Substitutions in a nanobody against Alphabaculovirus Lef-1

Target, Lef-1 (possibly a single domain): MLKRDRFVYTPSQVNLMWNNVTYRDCRRYAFYDGFRWQHPDVYFDTCEEFFDYLKKNQISDVHVKPLDDNGGREWVIDVDFDCDDEDLELKIRVSAECFKNFFKDNISRIVHSGNRGIHVWLRIDKFPMHASKQVRERYYKIFVPPLDLDCAPPEGSFAAAFVNTVNNLKSICGHKPLLHWWPRVDKHVFCNINSQIRVPYSFNFKGNKFSAPL

Starting nanobody (VHH): EVQLVESGGGVVQPGRSLRLSCAASGFTISKYIMHWVRQAPGKGLEWIGNINEDGQKNYNPSLKSLVTISRDDSTNTLYLQMNSLRAEDTAIYYCARPEDPSHKDEDDDGGDSWGKGTLVTVSS

A model of the two together, with the target as the first chain:
């Protein structure tokens, strides 16, 4: 129960959320009602049914669950910054540009989390939803900052894309060390195929803002 | 391991004040939104209020004038100050950290983190 205002999505906001979920009518969801996360054991057949649920239950936040029967989950890169993080808005911008430069057309969408971070959703035709935790852990290694970041990273690496991104934004990044800008990717969210992910355009009660495209 | 331990409950006369504590371990409370919740005998759960990471506080409108939530980051402790207690304030009081659904997995039990509660009895 939210203290000050009854929370109400508009129909167009709900339509954006609904249309952003792949296999939407075959997914289960978690919903925040201002007090607890609710985990109803139901599917929704239409956007109208989904909207009616959100309205009736005063839902602010929506997460989507993995597909049933080990069908898996999208690949999502989650970067979250602390509330006292220096240069927060610039770090979000640098991180988003870095992921765009490295992943290019493999990105399905990239959004502000609604709090202090970003979510990068990779295309499911390029990054299969059923890929195992072990496969994701092997890929996660690209996000670990090398000890020698100031030495030219190998061409085609994530570190190389990162260094190029910071150099192209040097007027904004100033004199800060390269590592200051490094996007710290959450390993648990990236690798765990069973974790739930905030639906793009969902409200985020922690940040009191809607998730939105970057 | 995340733990929340409430204390400070007991029997108190109407009109008096009481301060409850919630000692947190296994995480830093200033990095999470923390809630106080109560349950009167035979009733459902009632949200009291919360405090977010930046220290902003939100309260149940019906309790706003009677309660104050605070946090001591140096002791990792959440507090609930209750004033002008009434018999209807008799309840078990819980502190809670909302679940993080993004980190809910097979190795993690996944629900909200709740303490065992502390009983407050307001009795003449």
């Amino acid at each position: 129960m939210l203290k000050r205002d009854r929370f109400v999505y508009t129909p167009s906001q709900v339509n954006l959320m609904w249309n952003n979920v792949t296999y939407r009518d075959c997914r289960r969801y978690a919903f925040y009602d201002g007090f607890r996360w609710q985990h109803p054991d139901v599917y929704f057949d239409t956007c109208e049914e989904f909207f009616d649920y959100l309205k009736k239950n005063q839902i602010s936040d929506v997460h989507v669950k993995p597909l049933d029967d080990n069908g898996g989950r999208e690949w999502v890169i989650d970067v979250d910054f602390d509330c006292d993080d220096e240069d927060l808005e610039l770090k979000i911008r640098v991180s988003a540009e870095c992921f765009k430069n490295f992943f290019k057309d493999n990105i399905s969408r990239i959004v502000h989390s609604g709090n202090r971070g970003i979510h990068v959703w990779l295309r499911i035709d390029k990054f299969p939803m059923h890929a195992s935790k072990q496969v994701r852990e092997r890929y996660y290694k690209i996000f670990v900052p090398p000890l020698d970041l100031d030495c030219a990273p190998p061409e085609g690496s994530f570190a190389a894309a990162f260094v190029n991104t910071v150099n192209n934004l040097k007027s904004i990044c100033g004199h800060k060390p390269l590592l200051h800008w490094w996007p710290r990717v959450d390993k648990h969210v990236f690798c765990n195929i069973n974790s739930q992910i905030r639906v793009p355009y969902s409200f985020n009660f922690k940040g009191n803002k809607f998730s939105a495209p970057l | 391991e995340v733990q929340l331990v409430e204390s400070g409950g007991g029997v108190v006369q109407p009109g008096r004040s009481l301060r409850l504590s919630c000692a947190a371990s296994g995480f830093t409370i200033s990095k999470y939104i923390m809630h106080w919740v109560r349950q009167a005998p035979g009733k459902g759960l009632e949200w009291i209020g919360n405090i977010n990471e930046d220290g902003q506080k939100n309260y149940n409108p019906s309790l706003k004038s009677l309660v104050t939530i605070s946090r001591d980051d140096s002791t990792n402790t959440l507090y609930l100050q209750m004033n002008s207690l009434r018999a209807e304030d008799t309840a078990i009081y819980y502190c809670a950290r909302p679940e993080d659904p993004s980190h809910k997995d097979e190795d993690d039990d996944g629900g909200d983190s709740w303490g065992k509660g502390t009983l407050v009895t307001v009795s003449s």

The site on Lef-1 comprised strand residues such as Y32 and H63, helical H188 and V189, and loops including G34 to H39, R116, N192 to Q196, F205 and K206. Numbering is sequential along each chain, not by an antibody scheme. All structures and outcomes were computed, and none was confirmed by experiment.

Step 1. The first substitution was D to L at position 112, in CDR3. The starting nanobody could not be placed reliably on the target, so the aspartate's partners were unknown. The variant was predicted to bind more weakly than the start. Its placement was also uncertain, leaving no contacts to explain the drop.

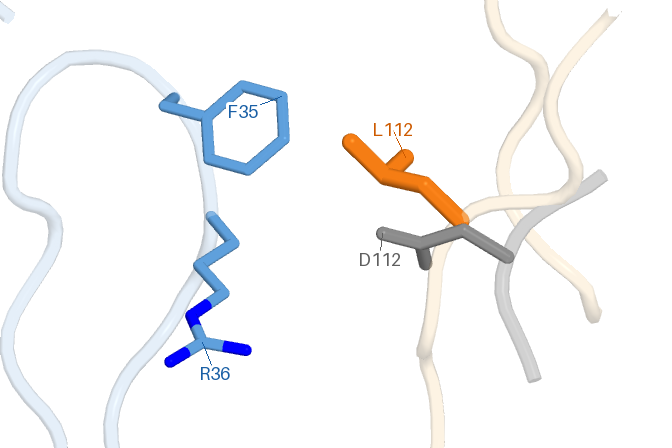
D to L at position 112 near target F35 and R36, with the old binder laid onto the new pose (old side chain gray, new orange, target residues blue). Here and below, any dashes link polar atoms that lie close in one sampled model; the discussion ignores those that don't recur across predictions.

Step 2. Next came S to P at position 102, another CDR3 residue with no assignable contacts. The model expected binding to fall. Proline restricts a loop's backbone, but without a trustworthy pose the cause remained open.

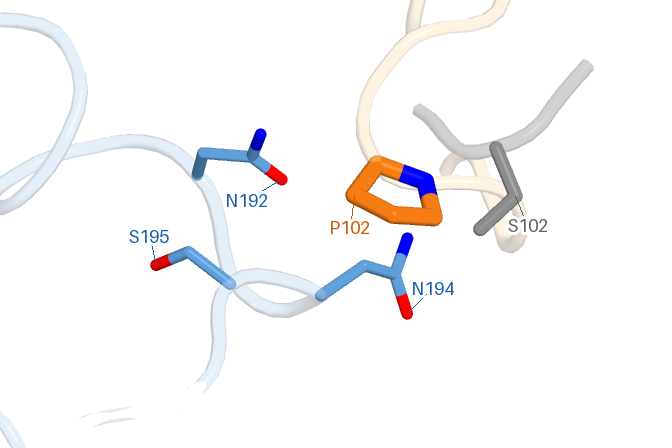
S to P at position 102 near target N192, N194 and S195, with the old binder laid onto the new pose.

Step 3. Three substitutions were made in the still unplaced start: E to D at position 53 in CDR2, and S to E at position 102 and H to Y at position 103 in CDR3. They yielded a firmer predicted grip and became the running best. D53 formed a salt bridge with target R116, while E102 lay against target H63 and paired with R198 and K206. Y103 had no consistent partner. Charge pairing may have helped, but no substitution could be credited individually.

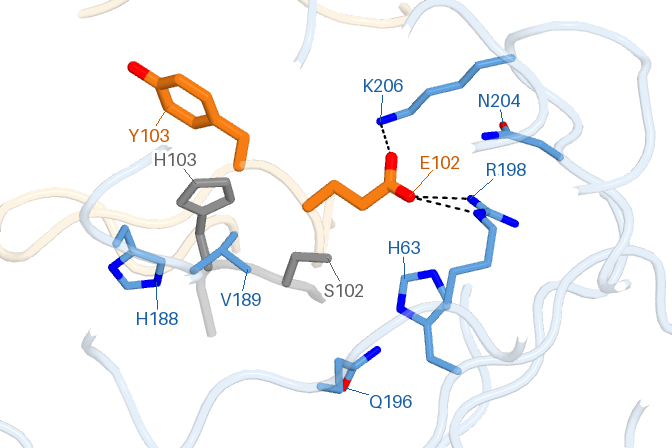
S to E at position 102 and H to Y at position 103, with target residues including H63, H188, R198 and K206.

Step 4. D to N at position 53 neutralized the side chain paired with target R116. The computed verdict was a large improvement, and the substitution was kept. N53 rested against target K206, and the pose shifted. Binder K31 gained a salt bridge to target D82, and binder I33 and H35 engaged target Y32. Binder E102 lost both salt bridges, and W47 left target L2. The benefit plausibly came from this overall reseating.

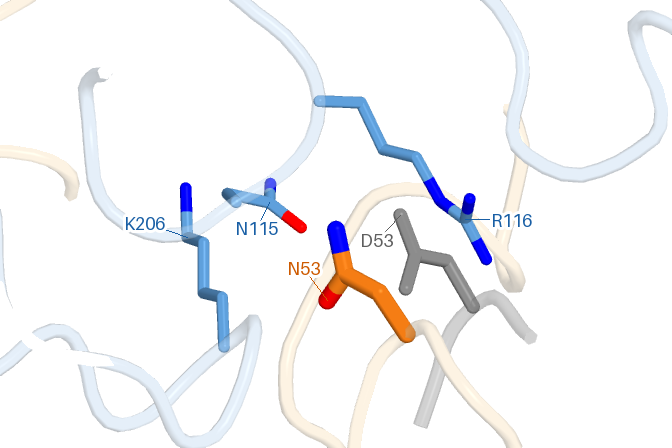
D to N at position 53, with target N115, R116 and K206.

Step 5. D to Q at position 112 replaced an aspartate that now formed a salt bridge with target R36. The variant was expected to bind far more weakly than the running best. Q112 found no lasting contact, and binder K104 left target Q196, although W47 regained target L2. A longer, neutral amide probably could not hold the arginine as aspartate had.

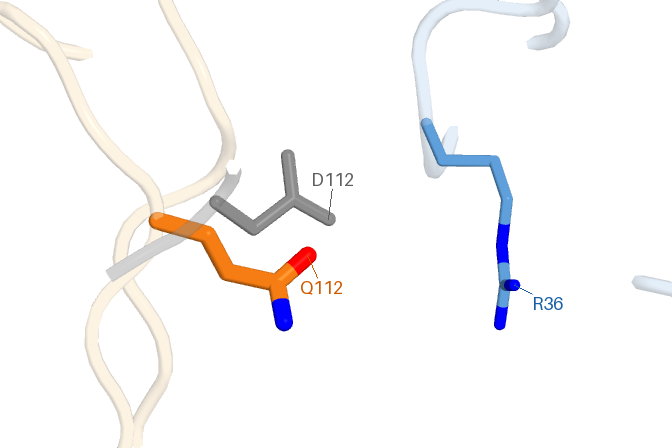
D to Q at position 112, with target R36.

Step 6. This step combined N to E at position 50 and Y to F at position 59, in CDR2, with E to L at position 99, in CDR3. N50 had touched target F205, and Y59 had no regular partner. E99 had packed against target W37 and H39, with hydrogen bonds to both. Predicted binding was far weaker, and no reliable pose remained. Leucine's inability to bond to H39 was one possible cause, inseparable here from the other changes.

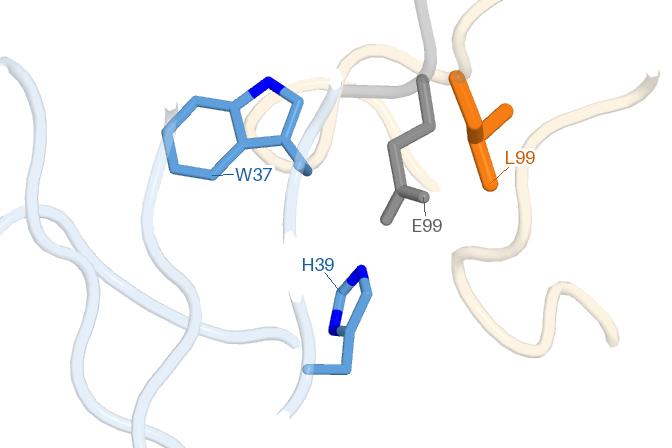
E to L at position 99, with target W37 and H39.

Step 7. I to V at position 33 and H to N at position 35, in CDR1, accompanied D to G at position 105, in CDR3. On the target, I33 had contacted Y32, F205 and K206, H35 had contacted Y32 and F35, and D105 had contacted H188. The model expected binding to fall sharply. V33 lost target Y32, N35 kept its hydrogen bond to Y32 but lost F35, and G105 held nothing steadily. The backbone bond between binder P101 and target Q196 also disappeared, as did packing by binder N50 and N53. Together, the smaller residues probably left the interface underfilled.

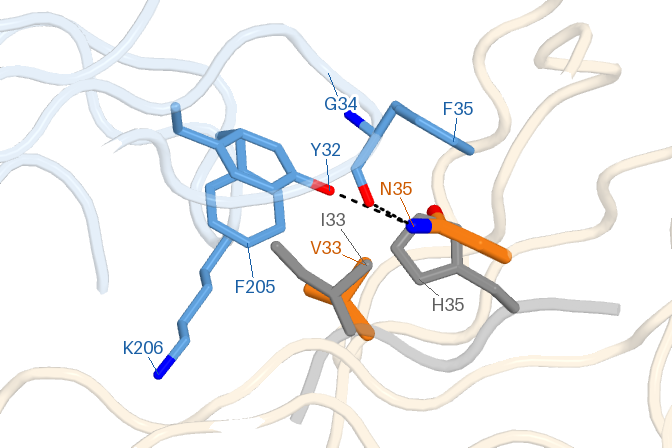
I to V at position 33 and H to N at position 35, with target Y32, G34, F35, F205 and K206.

Step 8. E to Y at position 102 replaced a glutamate that touched target H63, hydrogen-bonded to H119, made backbone bonds with S195 and Q196, and sat near the like-charged D78. It yielded a far looser predicted grip, with no dependable placement. The aromatic ring may have been too bulky where the two backbones met.

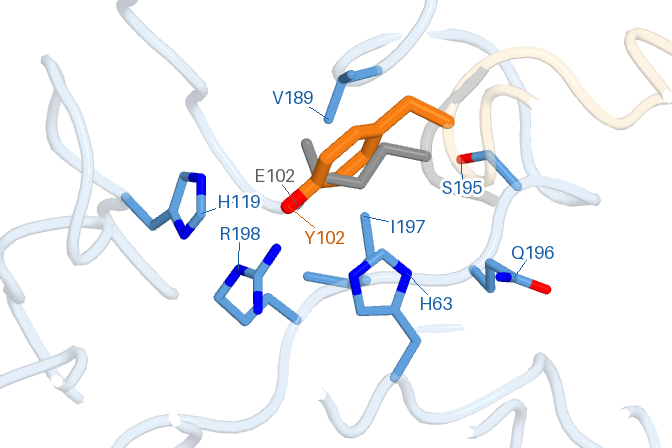
E to Y at position 102, with target residues including H63, H119, S195 and Q196.

Step 9. E to P at position 99 changed only the residue bonded to target W37 and H39. The computed verdict was severe impairment, and the pose became uncertain. Proline lacks both a backbone NH and a polar side chain, so it probably could not reproduce glutamate's hydrogen bonds.

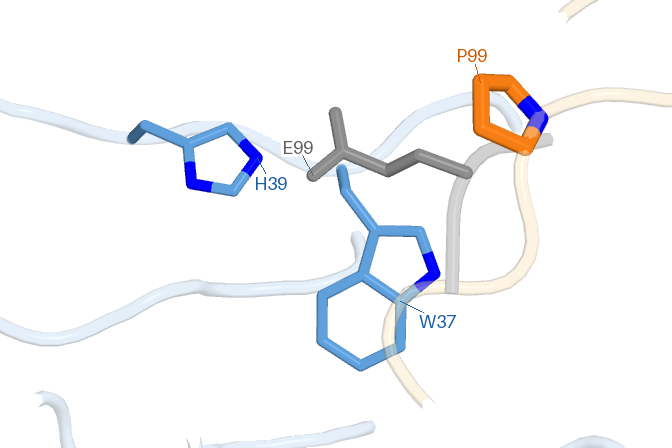
E to P at position 99, with target W37 and H39.

Step 10. E to T at position 99 offered the same target pair, W37 and H39, a small polar residue. This variant was expected to bind far more weakly than the running best, and it too resisted placement. An ordinary backbone and a hydroxyl seemed insufficient, suggesting that glutamate's reach or charge mattered.

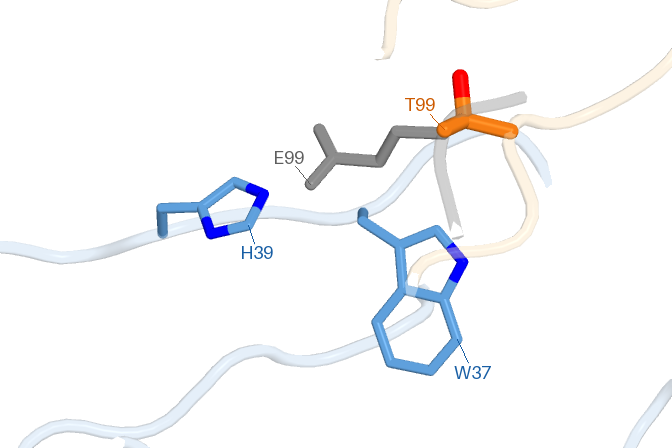
E to T at position 99, with target W37 and H39.

Step 11. P to V at position 98 altered a CDR3 residue resting on target Y32. Predicted binding was much weaker. V98 still touched Y32, but binder K31, W47 and N50 lost target D82, K3 and F205, respectively. Proline's rigidity may have positioned the surrounding interface.

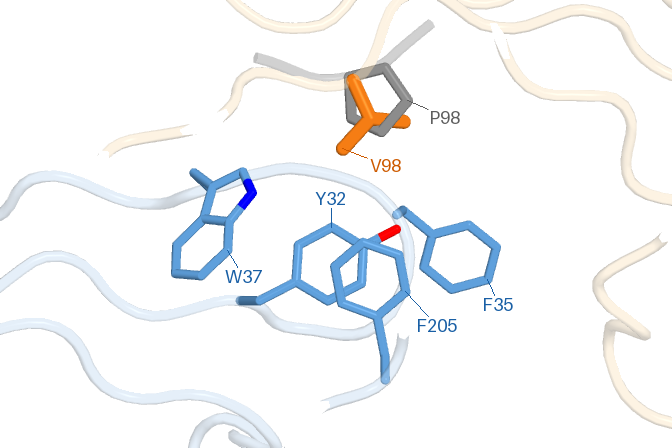
P to V at position 98, with target Y32, F35, W37 and F205.

Step 12. E to S at position 102 restored the starting residue where glutamate had contacted target H63, H119, S195 and Q196, close to D78. The model expected binding to rise, making this the running best. S102 kept the backbone bond to S195 and hydrogen-bonded to the backbone of Q196. Serine probably avoided repulsion from D78 without tyrosine's bulk or proline's constraint.

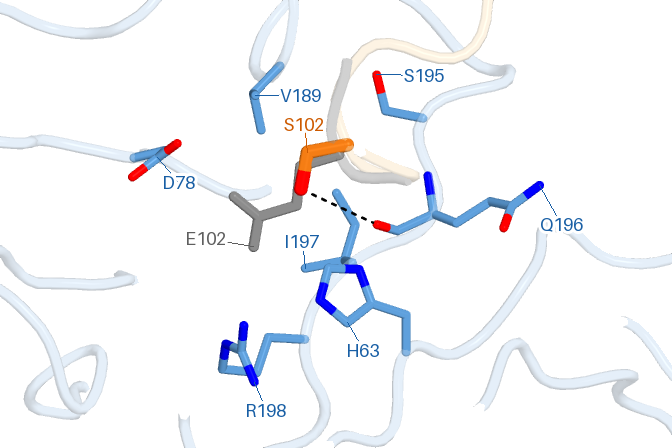
E to S at position 102, with target residues including H63, D78, S195 and Q196.

Step 13. I to L at position 33, N to W at position 50 and N to E at position 53 came together. On the target, I33 had touched Y32, F205 and K206, N50 had touched F205, and N53 had touched K206. The combination yielded a firmer predicted grip and was carried forward. L33 retained F205 and K206, W50 only grazed them, and E53 formed a salt bridge with target R116. Binder L45 gained target F35, and binder D54 and Q56 reached target C83, while losses included binder K31's salt bridge. No single cause was isolated, but comparison with step 4 suggested that the preferred charge at position 53 depended on its surroundings.

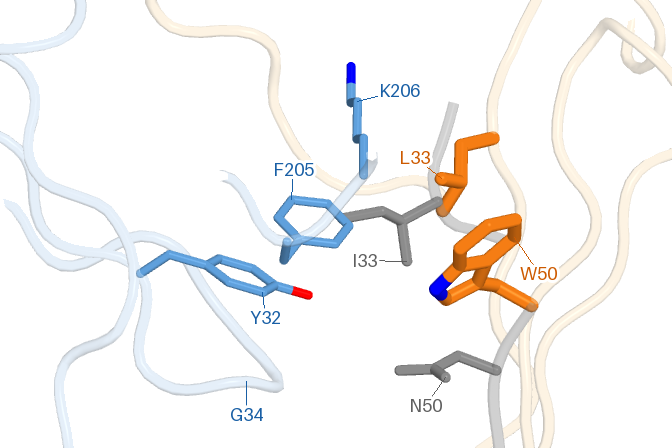
I to L at position 33 and N to W at position 50, with target Y32, G34, F205 and K206.

Step 14. N to K at position 58, in CDR2, joined E to D at position 106 and D to E at position 112, in CDR3. N58 had lacked a stable partner, E106 had touched target N194, and D112 had lain against target R36 while bonding to the W37 backbone. The computed verdict was a large impairment. K58 hydrogen-bonded to target N208 and E112 paired with R36, but the bond to W37 and the N194 contact vanished. Binder Q56, P101 and S102 also lost contacts. Side-chain length may have mattered even with both acidic charges preserved, though K58 could also have contributed.

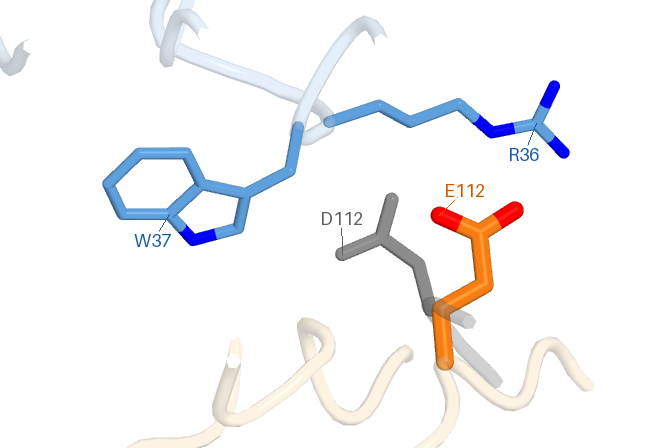
D to E at position 112, with target R36 and W37.

Step 15. W to M at position 50 came with D to L at position 105 and D to Y at position 112. W50 had brushed target F205 and K206, D105 had hydrogen-bonded to target N192, and D112 had held target R36 and W37. The variant was expected to bind far more weakly than the running best. It adopted a different pose, in which M50 and L105 made no persistent contact and Y112 only skimmed W37. Losing two polar anchors was a plausible reason.

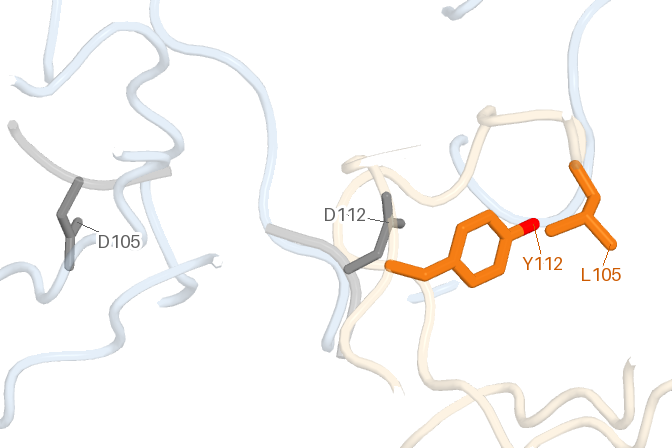
D to Y at position 112 and D to L at position 105, with the old binder laid onto the new pose and no target residue close enough to draw.

The overall best was the design from step 13, which had a confidently modelled interface and far stronger predicted binding than the start. Positions 53 and 102 had returned to their original residues, leaving L33, W50 and Y103 as the only differences.

Final nanobody: EVQLVESGGGVVQPGRSLRLSCAASGFTISKYLMHWVRQAPGKGLEWIGWINEDGQKNYNPSLKSLVTISRDDSTNTLYLQMNSLRAEDTAIYYCARPEDPSYKDEDDDGGDSWGKGTLVTVSS

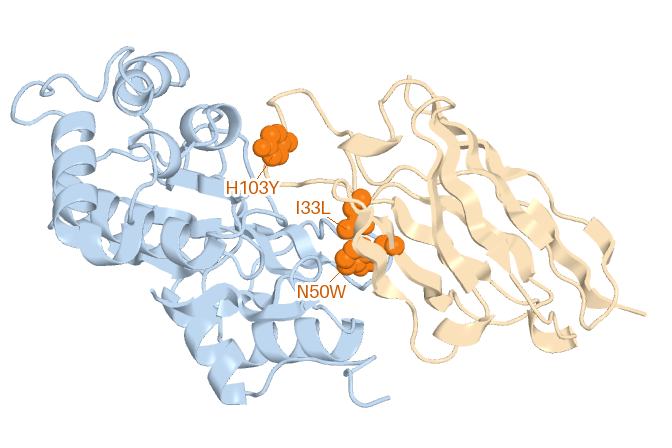
The final complex, with the target pale blue, the binder pale orange and side chains differing from the start shown as orange spheres.

The predictions favored an interface carried largely by CDR3. Single substitutions supported a rigid proline at position 98, a glutamate at 99 for target W37 and H39, a small polar serine at 102 for target S195 and Q196, and a short acidic aspartate at 112 for target R36. In the final model, binder P101 nestled against target A30, W37, H63 and Q196, aromatic Y103 met target D186, H188 and V189, and polar K104 to E106 engaged the target's N192 to Q196 loop.

Elsewhere, with less direct evidence, the predictions favored aliphatic L33 against target F205 and K206, alongside the lightly touching W50. H35 bonded to target Y32, acidic E53 and D54 faced target R116, and hydrophobic framework residues V37, L45, W47 and W114 surrounded target F35. The predictions disfavored every tested replacement of binder P98, E99 or D112, proline or tyrosine at position 102, and shrinking positions 33, 35 and 105 together.